Designing a nanobody against an acyl carrier protein

The starting design is a 118-residue nanobody, numbered sequentially along its chain, that sits on a largely helical face of an acyl carrier protein from Pectobacteriaceae.

Target: MDMHNTNIIDIIHDVTGLKVDNIDAELSVVGVDSVGLLDVIFKIEEDMGIEFSADELSIENFFSVRKICQVVTFAKERNNN

Starting design: QVQLQESGGGLVQAGGSLRLSCAASGSLLRFRGTGWYRQAPGKEREFVAAIYLLGITDYADSVKGRFTISRDNAKNTVYLQMNSLKPEDTAVYYCAVQERRPGGTIYWGQGTQVTVSS

In the binder's CDR1, Leu29 touches target Ala54, while Arg32 lies against target Leu38 and forms a salt bridge with Asp39. In CDR2, Tyr52 meets target Leu38, Leu53 meets Leu38 and Leu57, and Leu54 nestles among target Leu37, Ile41, Leu57, Ser58, Ile59 and Phe62. In CDR3, Arg100, Arg101 and Pro102 gather around target Phe42, with Arg100 also pairing with Glu45.

All structures and binding changes here come from computer predictions, not laboratory measurements. Every mutation is in the binder, and each design is compared with the running best, initially the starting design.

Problem: Does Gln98Glu make this binder stickier to the target?

Solution: No, it is predicted to be less sticky. Neither side chain at this CDR3 position keeps steady contact with the target, so contacts do not explain the loss. Extra negative charge may suit this acidic protein poorly.

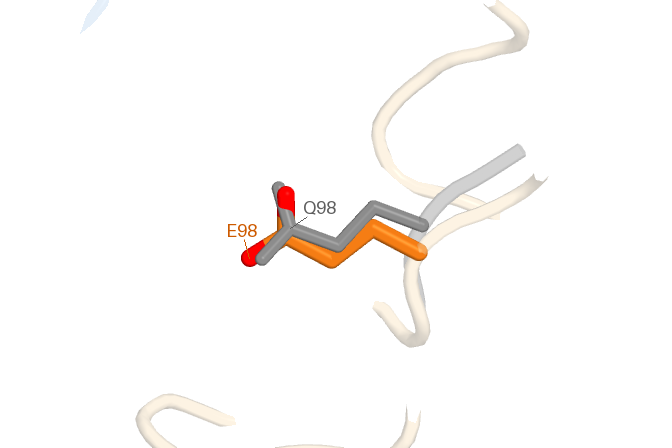
Gln98Glu, with the old side chain gray and the new one orange; target residues, blue in these close-ups, are too distant to appear. In every panel, a dashed line is a polar contact in that particular model; some don't hold up in repeat predictions, and the text doesn't count them.

Problem: Is Arg32Thr expected to be affinity-enhancing or affinity-reducing?

Solution: Strongly reducing, and the binder can no longer be placed confidently. Threonine is short and neutral, so it probably cannot reach along target Leu38 or replace the salt bridge to Asp39.

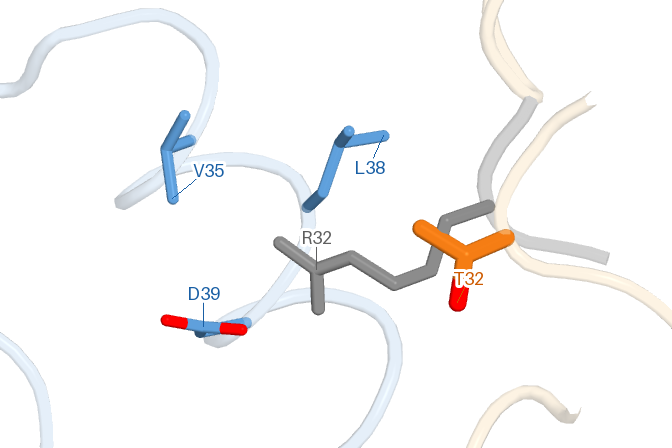
Arg32Thr with target Val35, Leu38 and Asp39.

Problem: Does Leu54Tyr hurt the binder's binding?

Solution: Yes, predicted binding suffers badly, and no reliable arrangement emerges. Leucine fills a mostly hydrophobic pocket in the target, which may not accommodate a rigid ring with a polar tip.

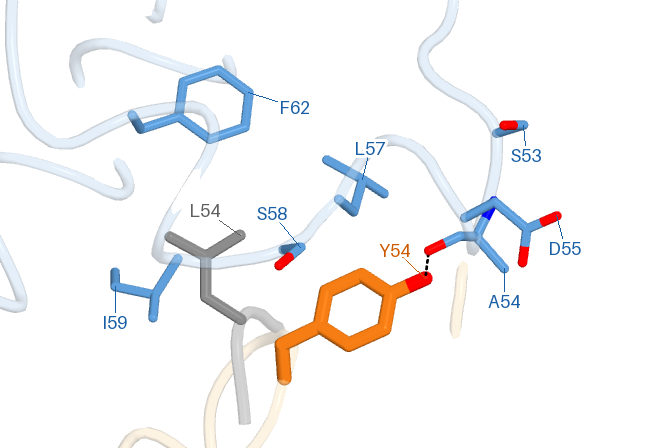
Leu54Tyr with target residues including Leu57, Ser58, Ile59 and Phe62.

Problem: Do Leu53Tyr, Arg101Met and Pro102Gly together make the binder stickier?

Solution: No, it is modelled as far less sticky, with an uncertain position. The mutations alter packing against target Leu38, Leu57 and Phe42, remove a positive charge and probably loosen CDR3. None can be blamed individually.

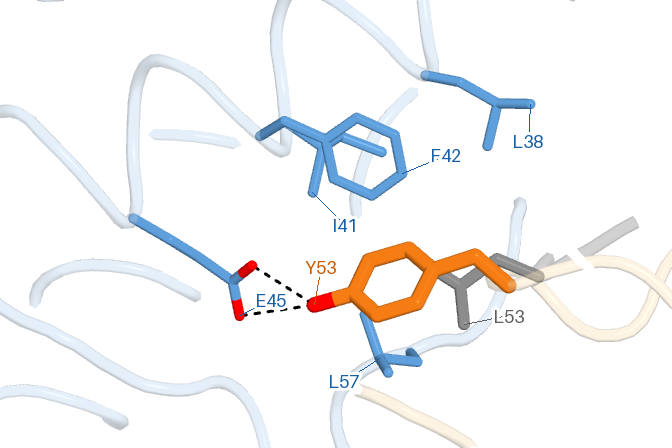
Leu53Tyr with target Leu38, Ile41, Phe42, Glu45 and Leu57.

Problem: Is Arg32Lys expected to enhance or reduce affinity?

Solution: It is expected to reduce it greatly, leaving no trustworthy model of the complex. Lysine keeps the charge yet fares poorly, as threonine does. Target Leu38 and Asp39 seem to need arginine's reach and its flat, hydrogen-bonding guanidinium group.

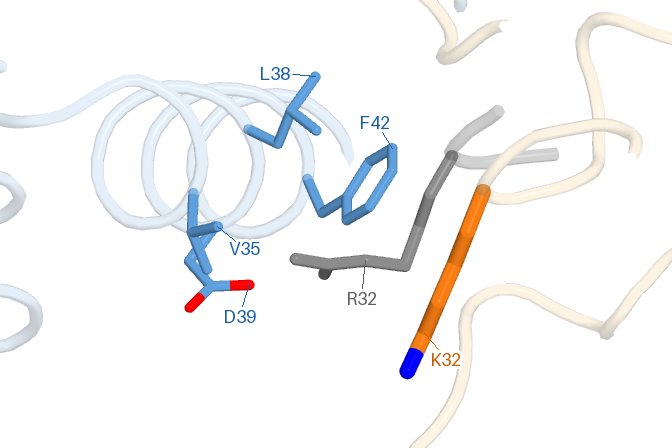
Arg32Lys with target Val35, Leu38, Asp39 and Phe42.

Problem: Does Leu54Trp hurt binding?

Solution: Yes, it hurts predicted binding, and the placement is doubtful. Tryptophan costs less than the smaller tyrosine, so size is not the whole story, but the target's pocket appears to prefer branched leucine to either ring.

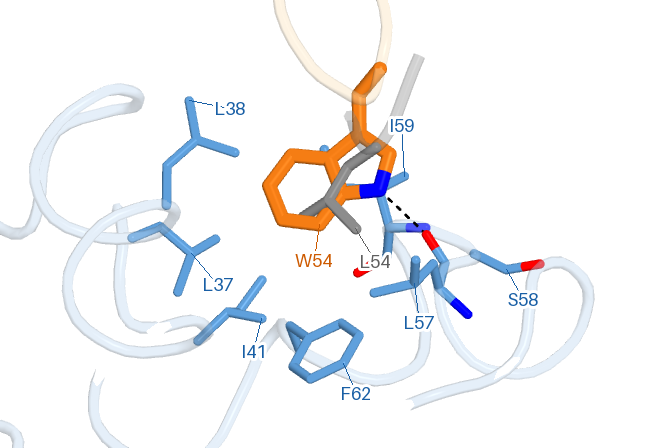
Leu54Trp with target residues including Leu37, Ile41, Leu57 and Phe62.

Problem: Does Arg100Lys make the binder stickier?

Solution: Yes, it is predicted to be stickier, and this becomes the running best. Lysine keeps both the packing on target Phe42 and the salt bridge with Glu45. The contacts leave the gain unexplained, though a slimmer side chain may fit more easily.

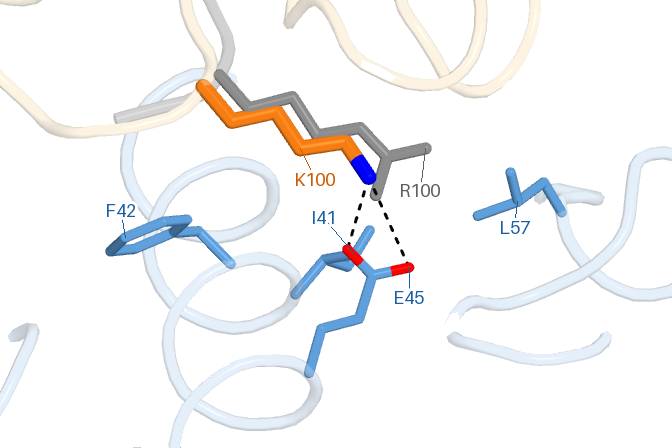
Arg100Lys with target Ile41, Phe42, Glu45 and Leu57.

Problem: Is Leu29Tyr expected to be affinity-enhancing or affinity-reducing?

Solution: Enhancing, and it joins Lys100 in the running best. Leucine touches target Ala54 and Leu57 at this stage; tyrosine's broad ring also reaches Phe52 and Ser53, which may explain the gain. Elsewhere, binder Ile56 picks up target Ser34, Lys100 packs against Glu45 and Pro102 reaches Asp39, while binder Leu53 leaves Leu57.

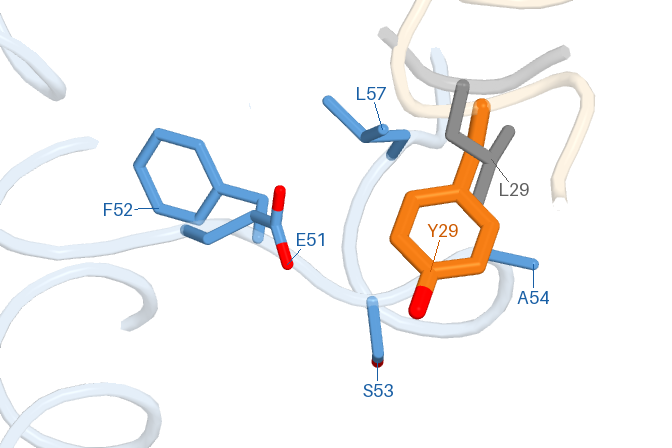
Leu29Tyr with target Glu51, Phe52, Ser53, Ala54 and Leu57.

Problem: Does Gly33Glu hurt binding?

Solution: Yes, the predicted loss is large. Neither residue steadily touches the target, but binder Tyr52, Ile56 and Lys100 lose their packing on target Leu38, Ser34 and Glu45 respectively, although Leu53 regains Leu57. A charged side chain replacing glycine beside binder Arg32 may disturb the loops.

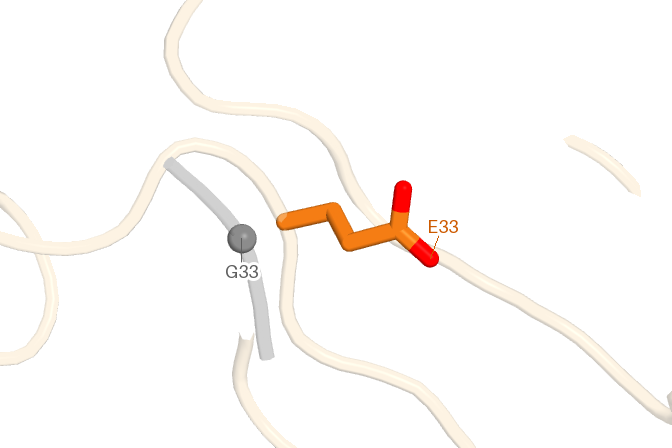
Gly33Glu, with no target residue near enough to draw.

Problem: Do Tyr29Gly, Arg30Glu and Leu54Pro together make the binder stickier?

Solution: No, it is predicted to be much less sticky, and its position is unresolved. Glycine removes the ring lying on the target's loop, glutamate puts a like charge where Arg30 pairs with target Glu51, and proline probably underfills the hydrophobic pocket. Any of these could contribute.

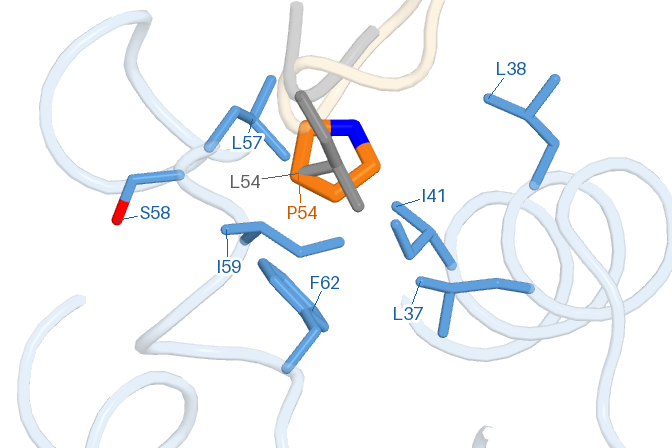
Leu54Pro with target residues including Leu37, Ile41, Leu57 and Phe62.

Problem: Is Arg101Ser expected to enhance or reduce affinity?

Solution: It is expected to reduce it. Serine still touches target Phe42, but presumably covers less of the ring, and it offers no positive charge to the acidic surroundings.

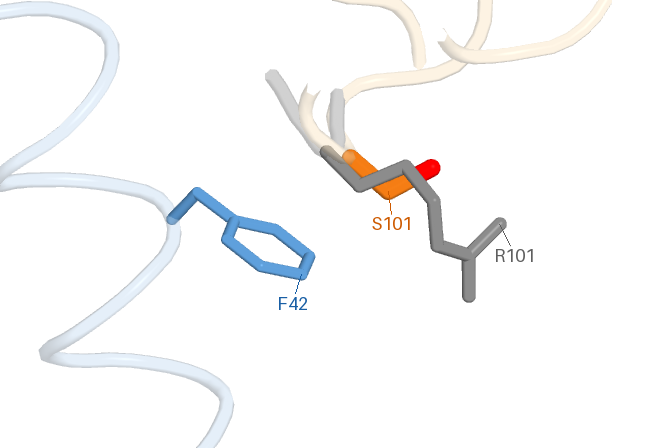
Arg101Ser with target Phe42.

Problem: Does Asp58Glu hurt binding?

Solution: No, predicted binding is essentially unchanged, and the running best stays. This CDR2 position keeps its charge and has no steady target contact either way.

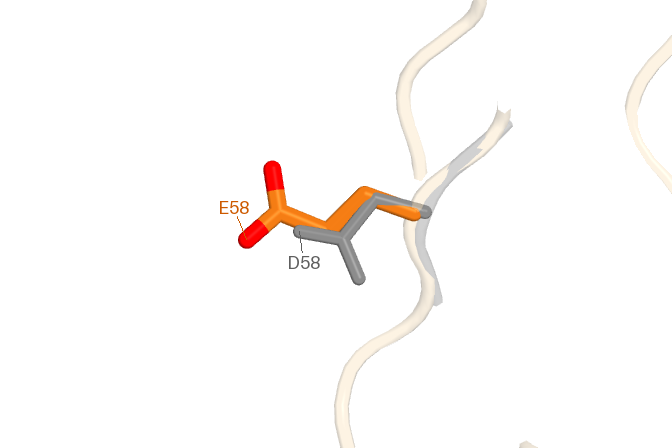
Asp58Glu, with no target residue close enough to show.

Problem: Do Tyr52Leu, Leu53Pro and Ile56Leu together make the binder stickier?

Solution: No, it is computed to be far less sticky. All three new residues touch target Leu38, with Pro53 also reaching Phe42 and Leu56 retaining Ser34. However, binder Arg32 shifts from Leu38 to Phe42, Arg101 loses Phe42 and Pro102 loses Asp39. Crowding around Leu38 may displace more useful contacts, though no single mutation is isolated.

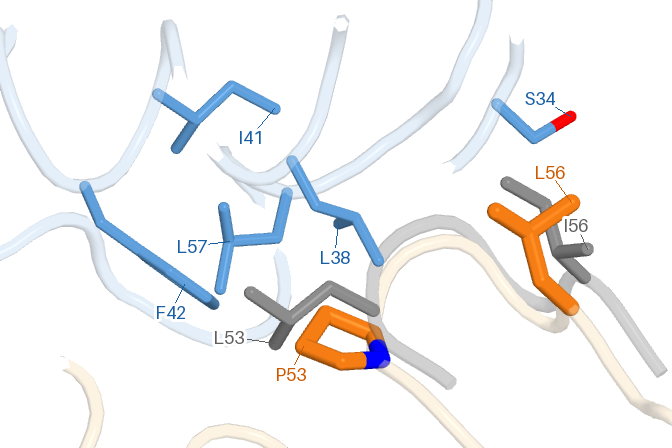
Leu53Pro and Ile56Leu with target Ser34, Leu38, Ile41, Phe42 and Leu57.

Problem: Are Tyr29Leu, Thr34Glu and Tyr52Asn together expected to be affinity-enhancing or affinity-reducing?

Solution: Enhancing, and all three enter the running best. The restored Leu29 touches only target Ser53 and Ala54, Asn52 keeps Leu38, and Glu34, like the threonine before it, makes no steady contact. Binder Leu53 trades target Leu38 for Leu57, Ile56 leaves Ser34, and Arg30 loses its salt bridge with Glu51. These mostly lost contacts do not explain the gain, which belongs to the combination.

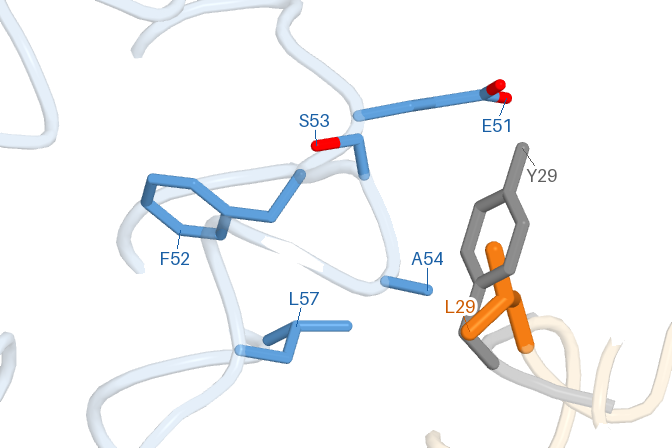
Tyr29Leu with target Glu51, Phe52, Ser53, Ala54 and Leu57.

Problem: Does Asp58Glu hurt binding in this new background?

Solution: No, predicted binding is essentially unchanged. The longer acid still finds no lasting partner on the target, and the running best keeps aspartate.

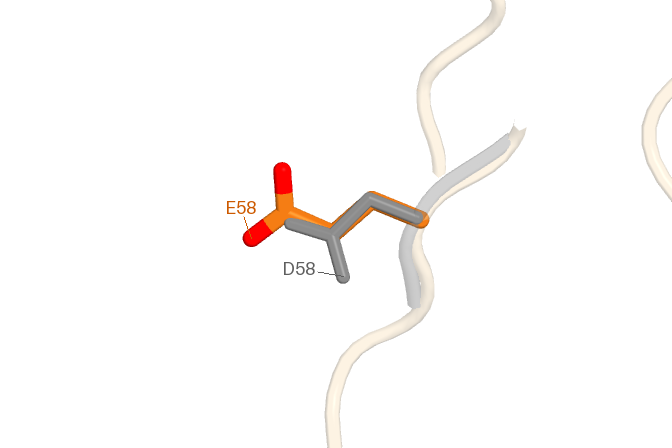
Asp58Glu, again with no target residue in drawing range.

Problem: Do Leu29Gln, Leu54Asn and Pro102Arg together make the binder stickier?

Solution: No, predicted stickiness falls sharply, with no dependable placement. Polar groups replace the leucines at target Ala54 and in the hydrophobic pocket, while a long, flexible side chain replaces the proline against target Asp39 and Phe42. Burying asparagine is a plausible cost, but the effects cannot be separated.

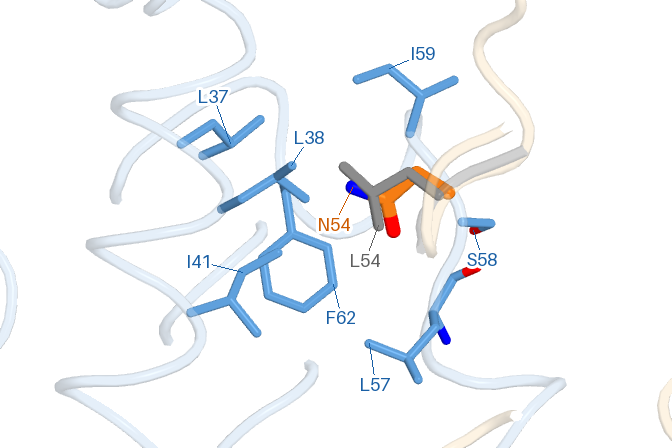
Leu54Asn, laid onto the earlier design's pose, with target residues including Leu37, Ile41, Leu57 and Phe62.

Problem: Is Asn52Asp expected to enhance or reduce affinity?

Solution: Neither, so the running best keeps asparagine. The similarly shaped aspartate still touches target Leu38, suggesting that this contact tolerates a charge.

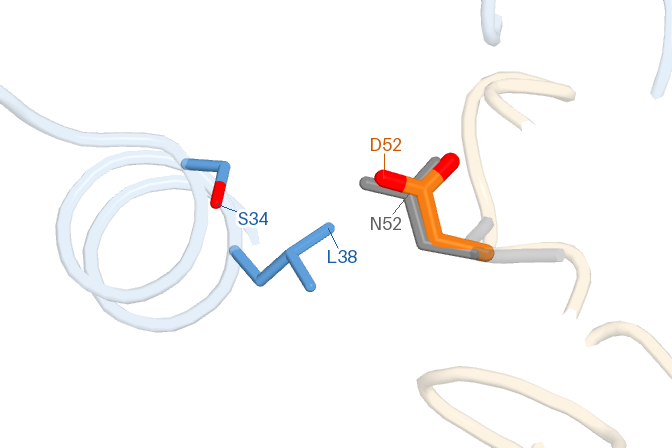
Asn52Asp with target Ser34 and Leu38.

The best design overall carries Thr34Glu, Tyr52Asn and Arg100Lys, with position 29 back at leucine. It is predicted to bind far better than the start, through a confidently modelled interface in which binder Arg101 also forms a salt bridge with target Glu46 and framework Asn73 touches target Ala54.

Final design: QVQLQESGGGLVQAGGSLRLSCAASGSLLRFRGEGWYRQAPGKEREFVAAINLLGITDYADSVKGRFTISRDNAKNTVYLQMNSLKPEDTAVYYCAVQEKRPGGTIYWGQGTQVTVSS

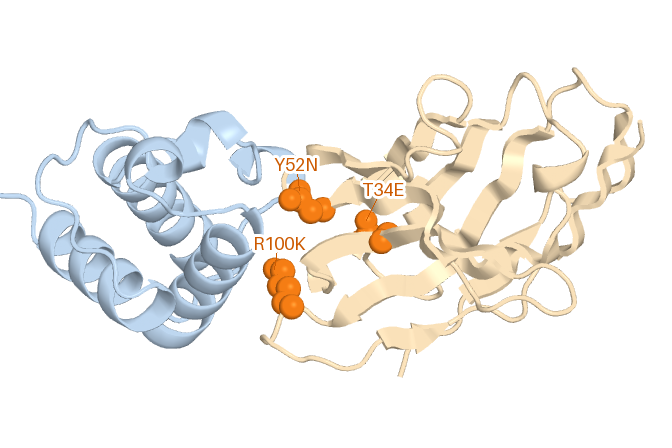
The final complex, target pale blue and binder pale orange, with side chains that differ from the start as orange spheres.

The predictions favor a binder that fills the target's hydrophobic pocket and meets the nearby acids with positive charges. They favor leucine at binder position 54, among target Leu37, Ile41, Leu57 and Phe62, and specifically arginine at 32, against Leu38 and Asp39. Around target Phe42, they favor lysine at 100 and arginine at 101, paired with Glu45 and Glu46. Binder Leu53 and Pro102 stay throughout, though neither is tested alone.

The edges appear more forgiving. Binder position 29 takes tyrosine or leucine depending on the background, 52 takes asparagine or aspartate, and 58 takes either acid. The predictions argue against aromatic rings at 54, lysine or threonine at 32, serine at 101, and glutamate at 33 or 98, even though those last two positions make no steady contact with the target.